# Side-chain preferences of a nanobody against an EthD domain

A glutamine on one of the target's helices lay where CDR1 and CDR3 of the starting nanobody (VHH) converged. The target was an EthD domain-containing protein from Sphingobium, and the sequence used may represent a single domain of it. All structures, and the direction of every change in binding, came from computation and were not checked by experiment.

Target sequence: MHKLVILLKRRADLTPEQFRAYYEGQHAPLCMRYMVGVSHYARRYIGPGPGMPDLPFDVITEVWIKDRAAFDMVLDAMGKGILPDDVIADEEQLFDRAQSRFCAMLAEHETHIPET

Starting nanobody: QVQLVESGGGLVQAGGSLRLSCAASGSTSSIFMMGWYRQAPGKQRELVAAILNNGYIVYADSVKGRFTLSRDNAKNTVYLQMNSLKPEDTAVYYCNVLAKKNYWGQGTQVTVSS

Predicted complex (target, then binder):
């Protein structure tokens, strides 16, 4: 399984609530039209812990792709800014491209902590 | 560029109902979200309800099942039907319109007496 991770910063004039409402209600359904070969699409909204400063990102988005060649093609297209025109236009309503990042999940490690 | 006219606030007993309205005028073709926020004394402003152009509606958990947001697209007007009102709903309610930028109404006081 290959995992794309997208770290999104909302447009400066959006509230966190407006950002989430738009992303879930409009942007995510729009993007679903293009999710060929995608097995998992998650949006994980984050806020600062108590007393912490504002975060550089509002959401951690994960896109999971089983086929390696398809994953590499998606990464290359994203790096070249090649996305469907309707997705690009909708992203301009939603997030700050200059403050946003995408990356590949290089490795995952977990420790299972049994209940006692 | 966008002007907002709010109405419908007031004083009501707990368990009562109020209906808020907000009409948007001016450069309304770029509007893609309309709704209501509220701010109680000493608290941060919070989202109450919002509707997107595609008809998607979001509610705060504290108002789900009691409040209903609707929109008249021909009039660019949103309505917030507030039923089963509680003293905790006491706040200034602000109309919010998201277009090229955020627009806020002047606020209308809602007071729910016990």
């Amino acid at each position: 399984m290959h995992k794309l991770v997208i770290l999104l910063k909302r447009r400066a004039d959006l509230t966190p609530e407006q950002f989430r409402a738009y992303y879930e209600g409009q942007h995510a359904p729009l993007c679903m039209r293009y999710m060929v070969g995608v097995s998992h699409y998650a949006r994980r909204y984050i806020g600062p812990g108590p007393g912490m400063p504002d975060l550089p990102f509002d959401v951690i988005t994960e896109v999971w792709i089983k086929d390696r060649a398809a994953f590499d093609m998606v990464l290359d297209a994203m790096g070249k800014g090649i996305l469907p025109d309707d997705v690009i236009a909708d992203e301009e309503q939603l997030f700050d491209r200059a403050q946003s990042r995408f990356c590949a999940m290089l490795a995952e490690h977990e420790t299972h902590i049994p209940e006692t | 560029q966008v002007q907002l006219v709010e109405s419908g606030g007031g004083l009501v007993q707990a368990g009562g109902s109020l209906r808020l309205s907000c009409a948007a005028s001016g450069s309304t073709s770029s509007i893609f979200m309309m709704g209501w926020y509220r701010q109680a004394p000493g608290k941060q402003r919070e989202l109450v309800a919002a509707i997107l152009n595609n008809g998607y509606i979001v509610y705060a958990d504290s108002v789900k099942g009691r409040f209903t947001l609707s929109r008249d697209n021909a009039k660019n007007t949103v309505y917030l039907q507030m039923n089963s009102l509680k003293p905790e709903d006491t706040a200034v309610y602000y109309c919010n319109v998201l277009a090229k930028k955020n627009y806020w109404g002047q606020g209308t006081q809602v007071t729910v007496s016990s």

Residues are numbered sequentially along each chain, without an antibody numbering scheme. That glutamine, Gln18, belonged to a helical surface running from Glu17 to Gln26, preceded by a loop containing Asp13, Leu14 and Thr15. Each variant carried one nanobody mutation and was compared with the current lead, initially the starting design.

## CDR3 and CDR2 at opposite ends of the site

Leu98Arg, in CDR3, was predicted to destabilize the complex severely. The leucine had packed against the target's Leu14 and Gln18, whereas the arginine variant could not be placed on the target with confidence. A long, charged side chain probably suited this partly nonpolar spot poorly.

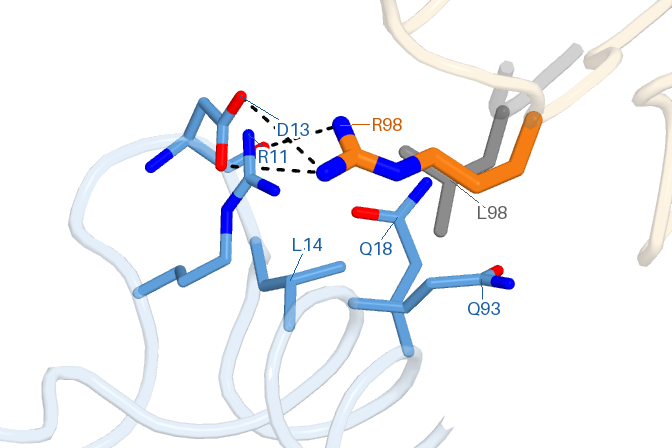
Leu98Arg near target residues Asp13, Leu14 and Gln18, with the old side chain in gray, the new one in orange and the target's residues in blue. Only one of the repeated predictions is pictured each time, with dashes for its possible hydrogen bonds; a bond that most other predictions lack is treated as absent in the text.

Asn54Asp, in CDR2, was also predicted to be strongly destabilizing. The asparagine had formed a hydrogen bond with the backbone of the target's Gly25, and no reliable arrangement emerged for the variant. Aspartate has nearly the same shape but cannot normally donate a hydrogen bond, which may matter opposite a backbone carbonyl.

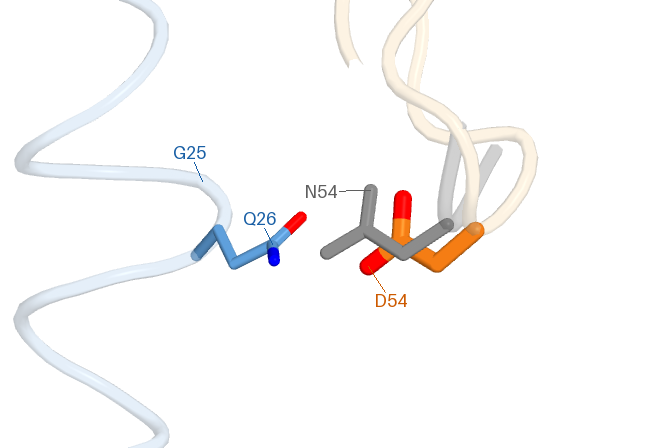
Asn54Asp beside Gly25 and Gln26 of the target.

## CDR2 along the helix

Val58Asp was predicted to stabilize the complex. Valine at this CDR2 position had only grazed the target's Ala21, while aspartate packed against it and formed a salt bridge with Arg20. Nearby, the nanobody's Tyr56 gained packing against Ala21 and Glu24. Pairing the arginine with an opposite charge was the likeliest source of the gain, and this variant became the current lead.

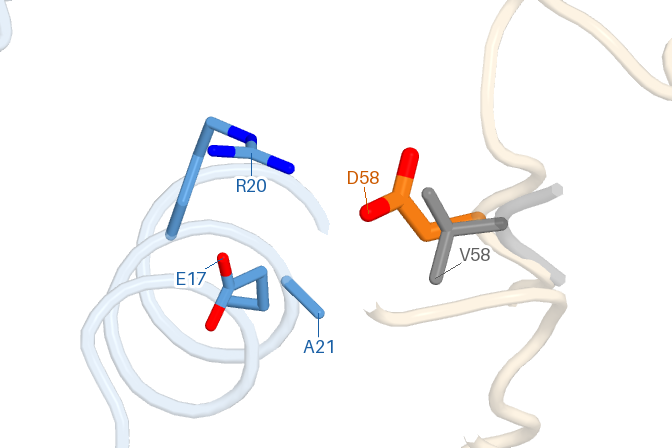
Val58Asp with target residues Glu17, Arg20 and Ala21.

For Asp58Ser, the prediction was a large loss of stability. Serine made no salt bridge with Arg20 and only brushed Ala21, and the nanobody's Tyr56 lost its own packing on that alanine. A small, neutral polar group apparently could not stand in for the carboxylate.

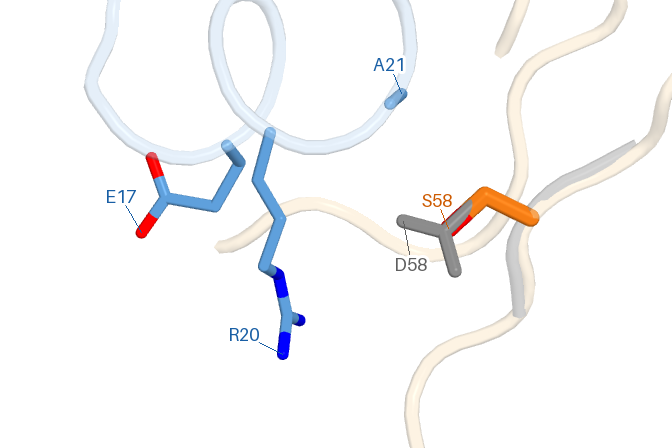
Asp58Ser with target residues Glu17, Arg20 and Ala21.

Tyr56Arg, also in CDR2, was predicted to destabilize the complex. The tyrosine had lain across the target's Ala21, Glu24 and Gly25, but arginine packed only on Gly25 and formed no salt bridge with Glu24. Elsewhere, the nanobody's Met33 lost its packing on Gln18, and its Tyr37 lost a hydrogen bond to Thr15. The side-chain hydrogen bond that Asn54 made to the target's Gln26 in the current lead gave way to packing and a backbone bond, while Asn102 gained a backbone bond to the target's Asp13. With changes so widespread, the cost could not be assigned to any one contact.

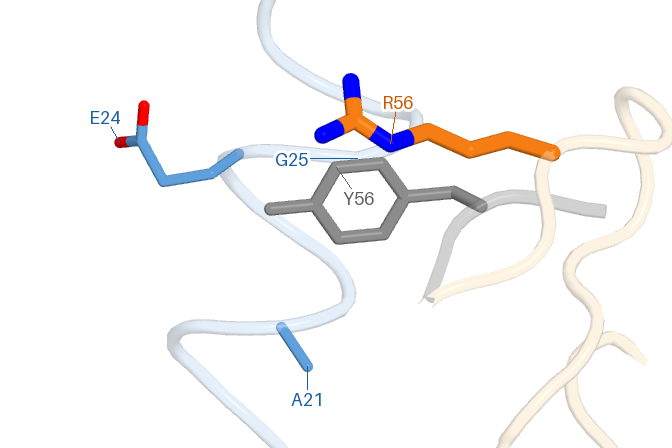
Tyr56Arg over Ala21, Glu24 and Gly25 of the target.

## CDR3 beside the loop

A marked destabilization was predicted for Asn102Asp. This CDR3 asparagine had bridged the target's loop and helix, hydrogen-bonding to the Asp13 backbone and to Gln18. The variant yielded no dependable model of the complex. The mutation removed a hydrogen-bond donor and brought a negative charge near an acidic residue, and either could have been responsible.

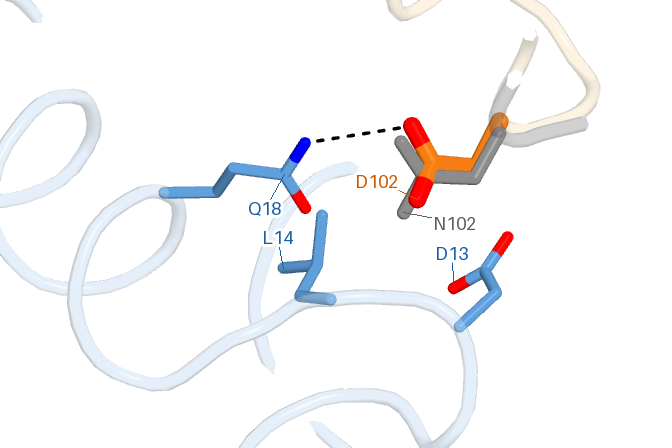
Asn102Asp near target residues Asp13, Leu14 and Gln18.

Leu98Gln was predicted to destabilize the complex greatly. Its position on the target was uncertain, leaving no trustworthy contacts to compare with the leucine's packing on Leu14 and Gln18. Since neutral glutamine fared badly, as arginine had, the loss of a nonpolar side chain seemed a better explanation than charge alone.

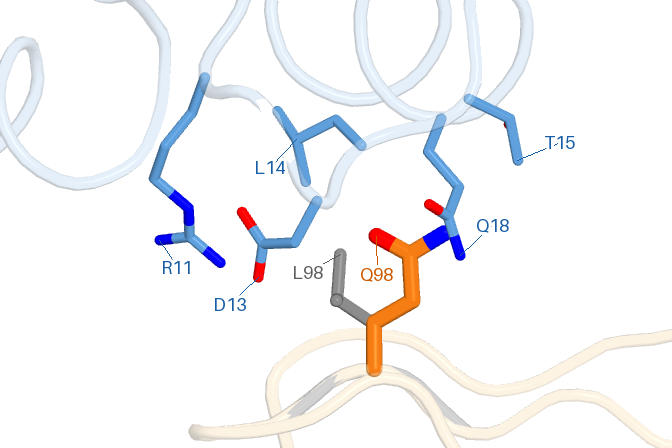
Leu98Gln, with the variant laid onto the earlier design's pose, near target residues Asp13, Leu14, Thr15 and Gln18.

## Around the target's arginines

Asp58Leu, in CDR2, carried a heavy predicted cost in stability. Leucine could not reproduce the salt bridge to the target's Arg20, and the variant lacked a credible placement. Together with valine and serine, it suggested that neither nonpolar bulk nor polarity alone could replace the negative charge.

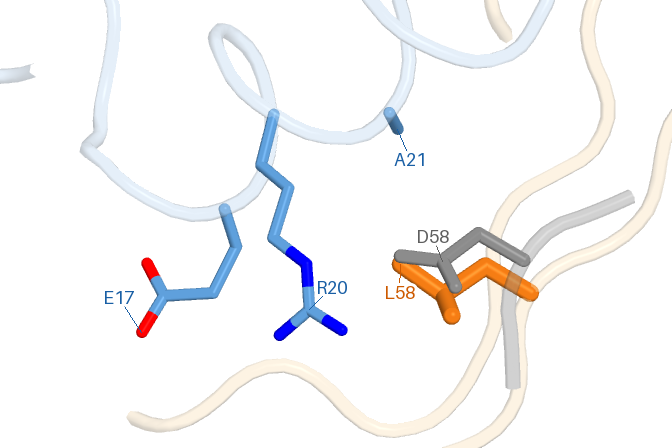
Asp58Leu with target residues Glu17, Arg20 and Ala21.

Lys100Asn, in CDR3, left the predicted stability essentially unchanged. Lysine had made only glancing contact with the target's Arg11 and Asp13, and asparagine only with Asp13. The position appeared to be peripheral, and the current lead kept its lysine.

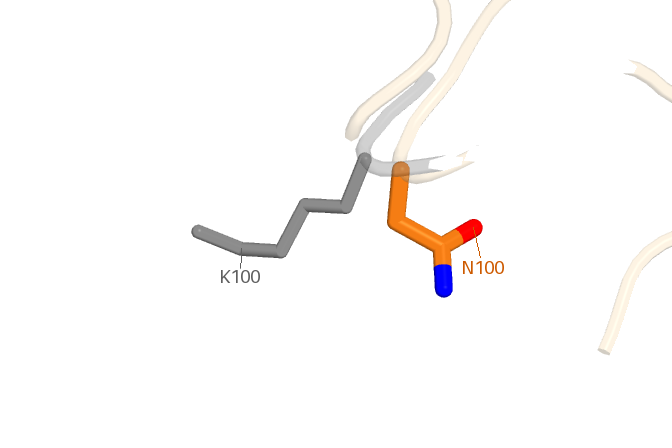
Lys100Asn, with no target residue close enough to be drawn.

## Side chains facing Leu14 and Gly25

Leu98Phe was predicted to make the complex less stable. The ring kept contact with the target's Leu14 but packed on Asp13 in place of Gln18, and the nanobody's Leu52 lost its packing on Tyr22. The penalty was smaller than for arginine or glutamine, consistent with a site that preferred a nonpolar residue and accommodated leucine's shape better than a larger, flat ring.

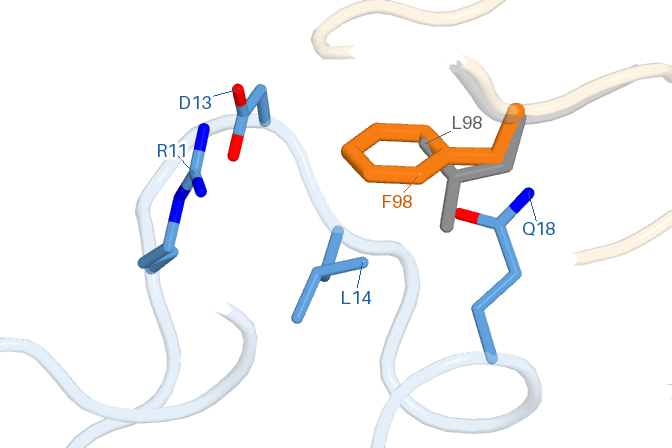
Leu98Phe near target residues Arg11, Asp13, Leu14 and Gln18.

With Asn54His, predicted stability fell sharply. The asparagine had hydrogen-bonded to both the Gly25 backbone and Gln26 of the target, and the histidine variant could not be positioned reliably. Histidine can donate and accept hydrogen bonds, so the bulk and geometry of its ring may have been the obstacle.

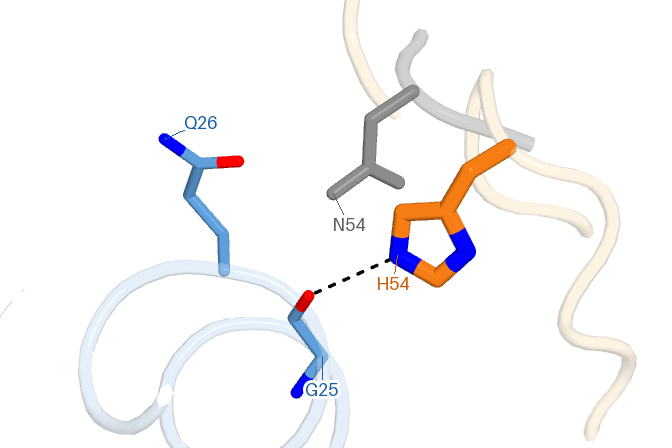
Asn54His beside Gly25 and Gln26 of the target.

Tyr56Phe was predicted to destabilize the complex. Removing only the hydroxyl left the ring on the target's Gly25, without its packing on Ala21 and Glu24. Arginine had shown the same pattern, suggesting that the whole tyrosine side chain suited this surface best. No hydrogen bond from the hydroxyl to the target had been seen, however, so its role remained unclear.

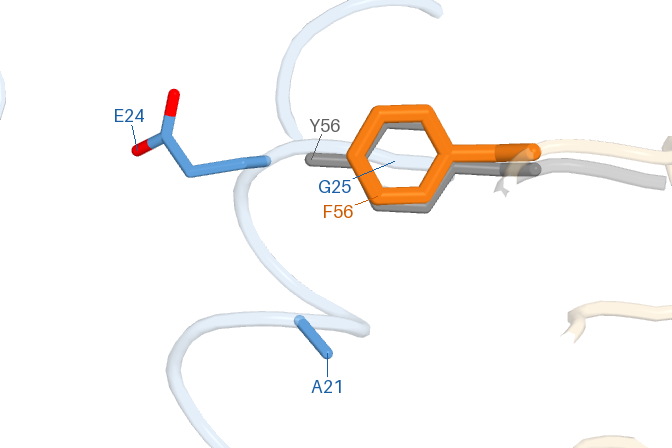
Tyr56Phe over Ala21, Glu24 and Gly25 of the target.

## Around Gln18

Met33Asp, in CDR1, was predicted to be highly destabilizing. Methionine had packed among the target's Gln18, Ala21 and Tyr22, in the middle of the site, and no convincing complex was obtained with aspartate. A short, charged side chain would probably have lost that packing and been costly to shield from water.

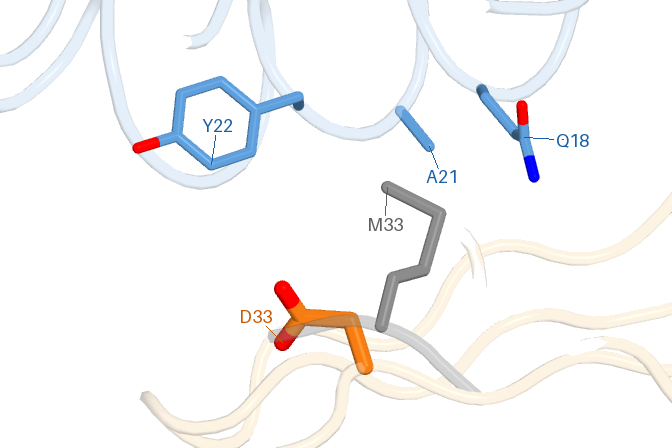
Met33Asp, with the variant laid onto the earlier design's pose, among target residues Gln18, Ala21 and Tyr22.

Asn96Phe, in CDR3, was predicted to stabilize the complex. It exchanged a hydrogen bond to the target's Gln18 for packing against the same residue. The nanobody's Tyr37 gained a hydrogen bond to Glu17, and its Asn102 gained packing and a backbone hydrogen bond with Asp13. The ring may have filled space beside Gln18 and settled this end of the interface, while Asn102 still supplied the glutamine with a polar partner. The gain came although Tyr56 lost its packing on Ala21 and Glu24, so those contacts alone were unlikely to explain the preference for tyrosine. This variant, which retained Asp58, became the current lead.

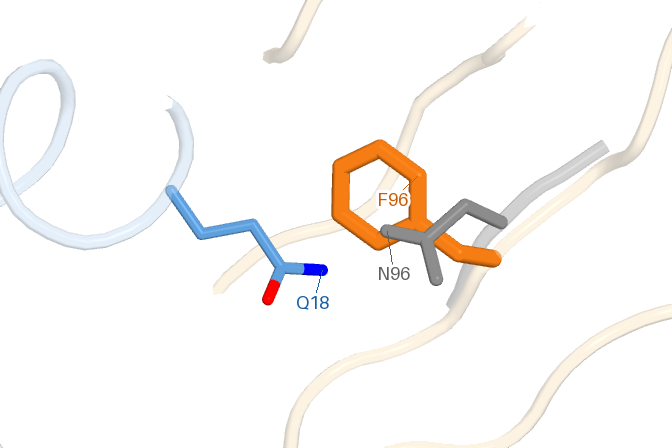
Asn96Phe beside Gln18 of the target.

## CDR2 at Gly25 and Gln26

Asn54Asp, now made in the lead carrying Asp58 and Phe96, was predicted to destabilize the complex, though less drastically than in the starting design. This time the contacts could be interpreted: aspartate lost the hydrogen bonds to the target's Gly25 backbone and Gln26, and merely skimmed Gly25. This supported the inference that the amide was important.

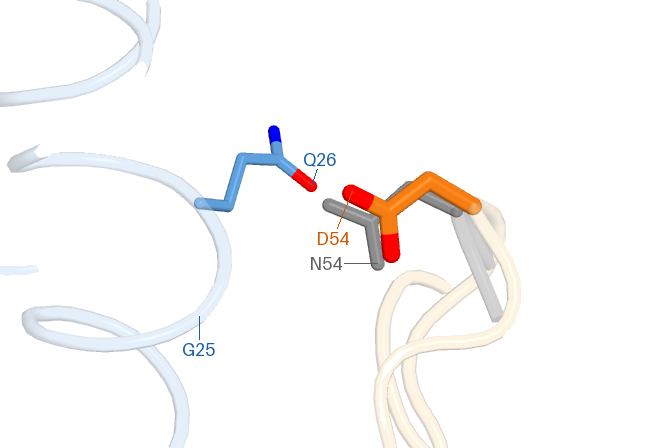
Asn54Asp in the Phe96 background, beside Gly25 and Gln26 of the target.

Asn54Tyr was predicted to destabilize the complex severely. The variant gave no well-defined placement, and a long aromatic side chain was unlikely to reproduce the asparagine's bonds to Gly25 and Gln26. Taken with aspartate and histidine, it implied that both compact size and the right hydrogen-bonding groups mattered here.

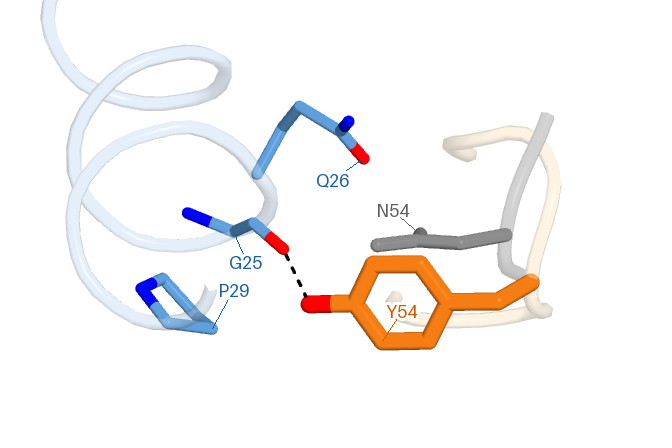
Asn54Tyr near target residues Gly25, Gln26 and Pro29.

## The resulting interface

The best design overall carried Val58Asp and Asn96Phe. It was predicted to form a far more stable complex than the starting nanobody, although its interface was modelled with only moderate confidence.

Final nanobody: QVQLVESGGGLVQAGGSLRLSCAASGSTSSIFMMGWYRQAPGKQRELVAAILNNGYIDYADSVKGRFTLSRDNAKNTVYLQMNSLKPEDTAVYYCFVLAKKNYWGQGTQVTVSS

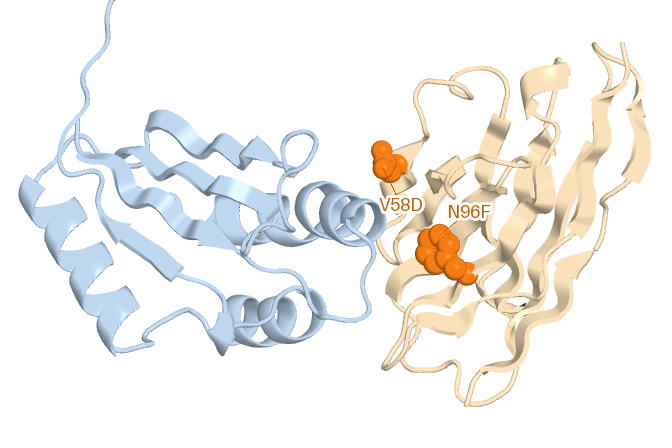
The whole final complex, with the target in pale blue, the nanobody in pale orange and the side chains that differ from the start as orange spheres.

Several nanobody contacts in this model were never probed by mutation. Phe32 packed on the target's Tyr22 and Gln93, and Leu52 on Tyr22, Gly25 and Gln26, while the Ala99 backbone hydrogen-bonded to Arg11. From the framework, Tyr37, Leu47 and Trp104 together covered Thr15 and Glu17.

Against this target, the predictions favored a nonpolar center with well-matched polar groups around it. The center called for methionine at nanobody position 33 against the target's Gln18, Ala21 and Tyr22, phenylalanine at 96 against Gln18, and leucine at 98 against Leu14. Around it, they favored aspartate at 58 opposite Arg20, tyrosine at 56 over Gly25, and asparagines at 54 and 102, bonded to the backbones of Gly25 and Asp13 and to the adjoining glutamines. Position 100 accepted either lysine or asparagine. The changes to avoid, by the same predictions, were aspartate at 33, 54 or 102, rings at 54, arginine or phenylalanine at 56, polar or aromatic residues at 98, and loss of the negative charge at 58.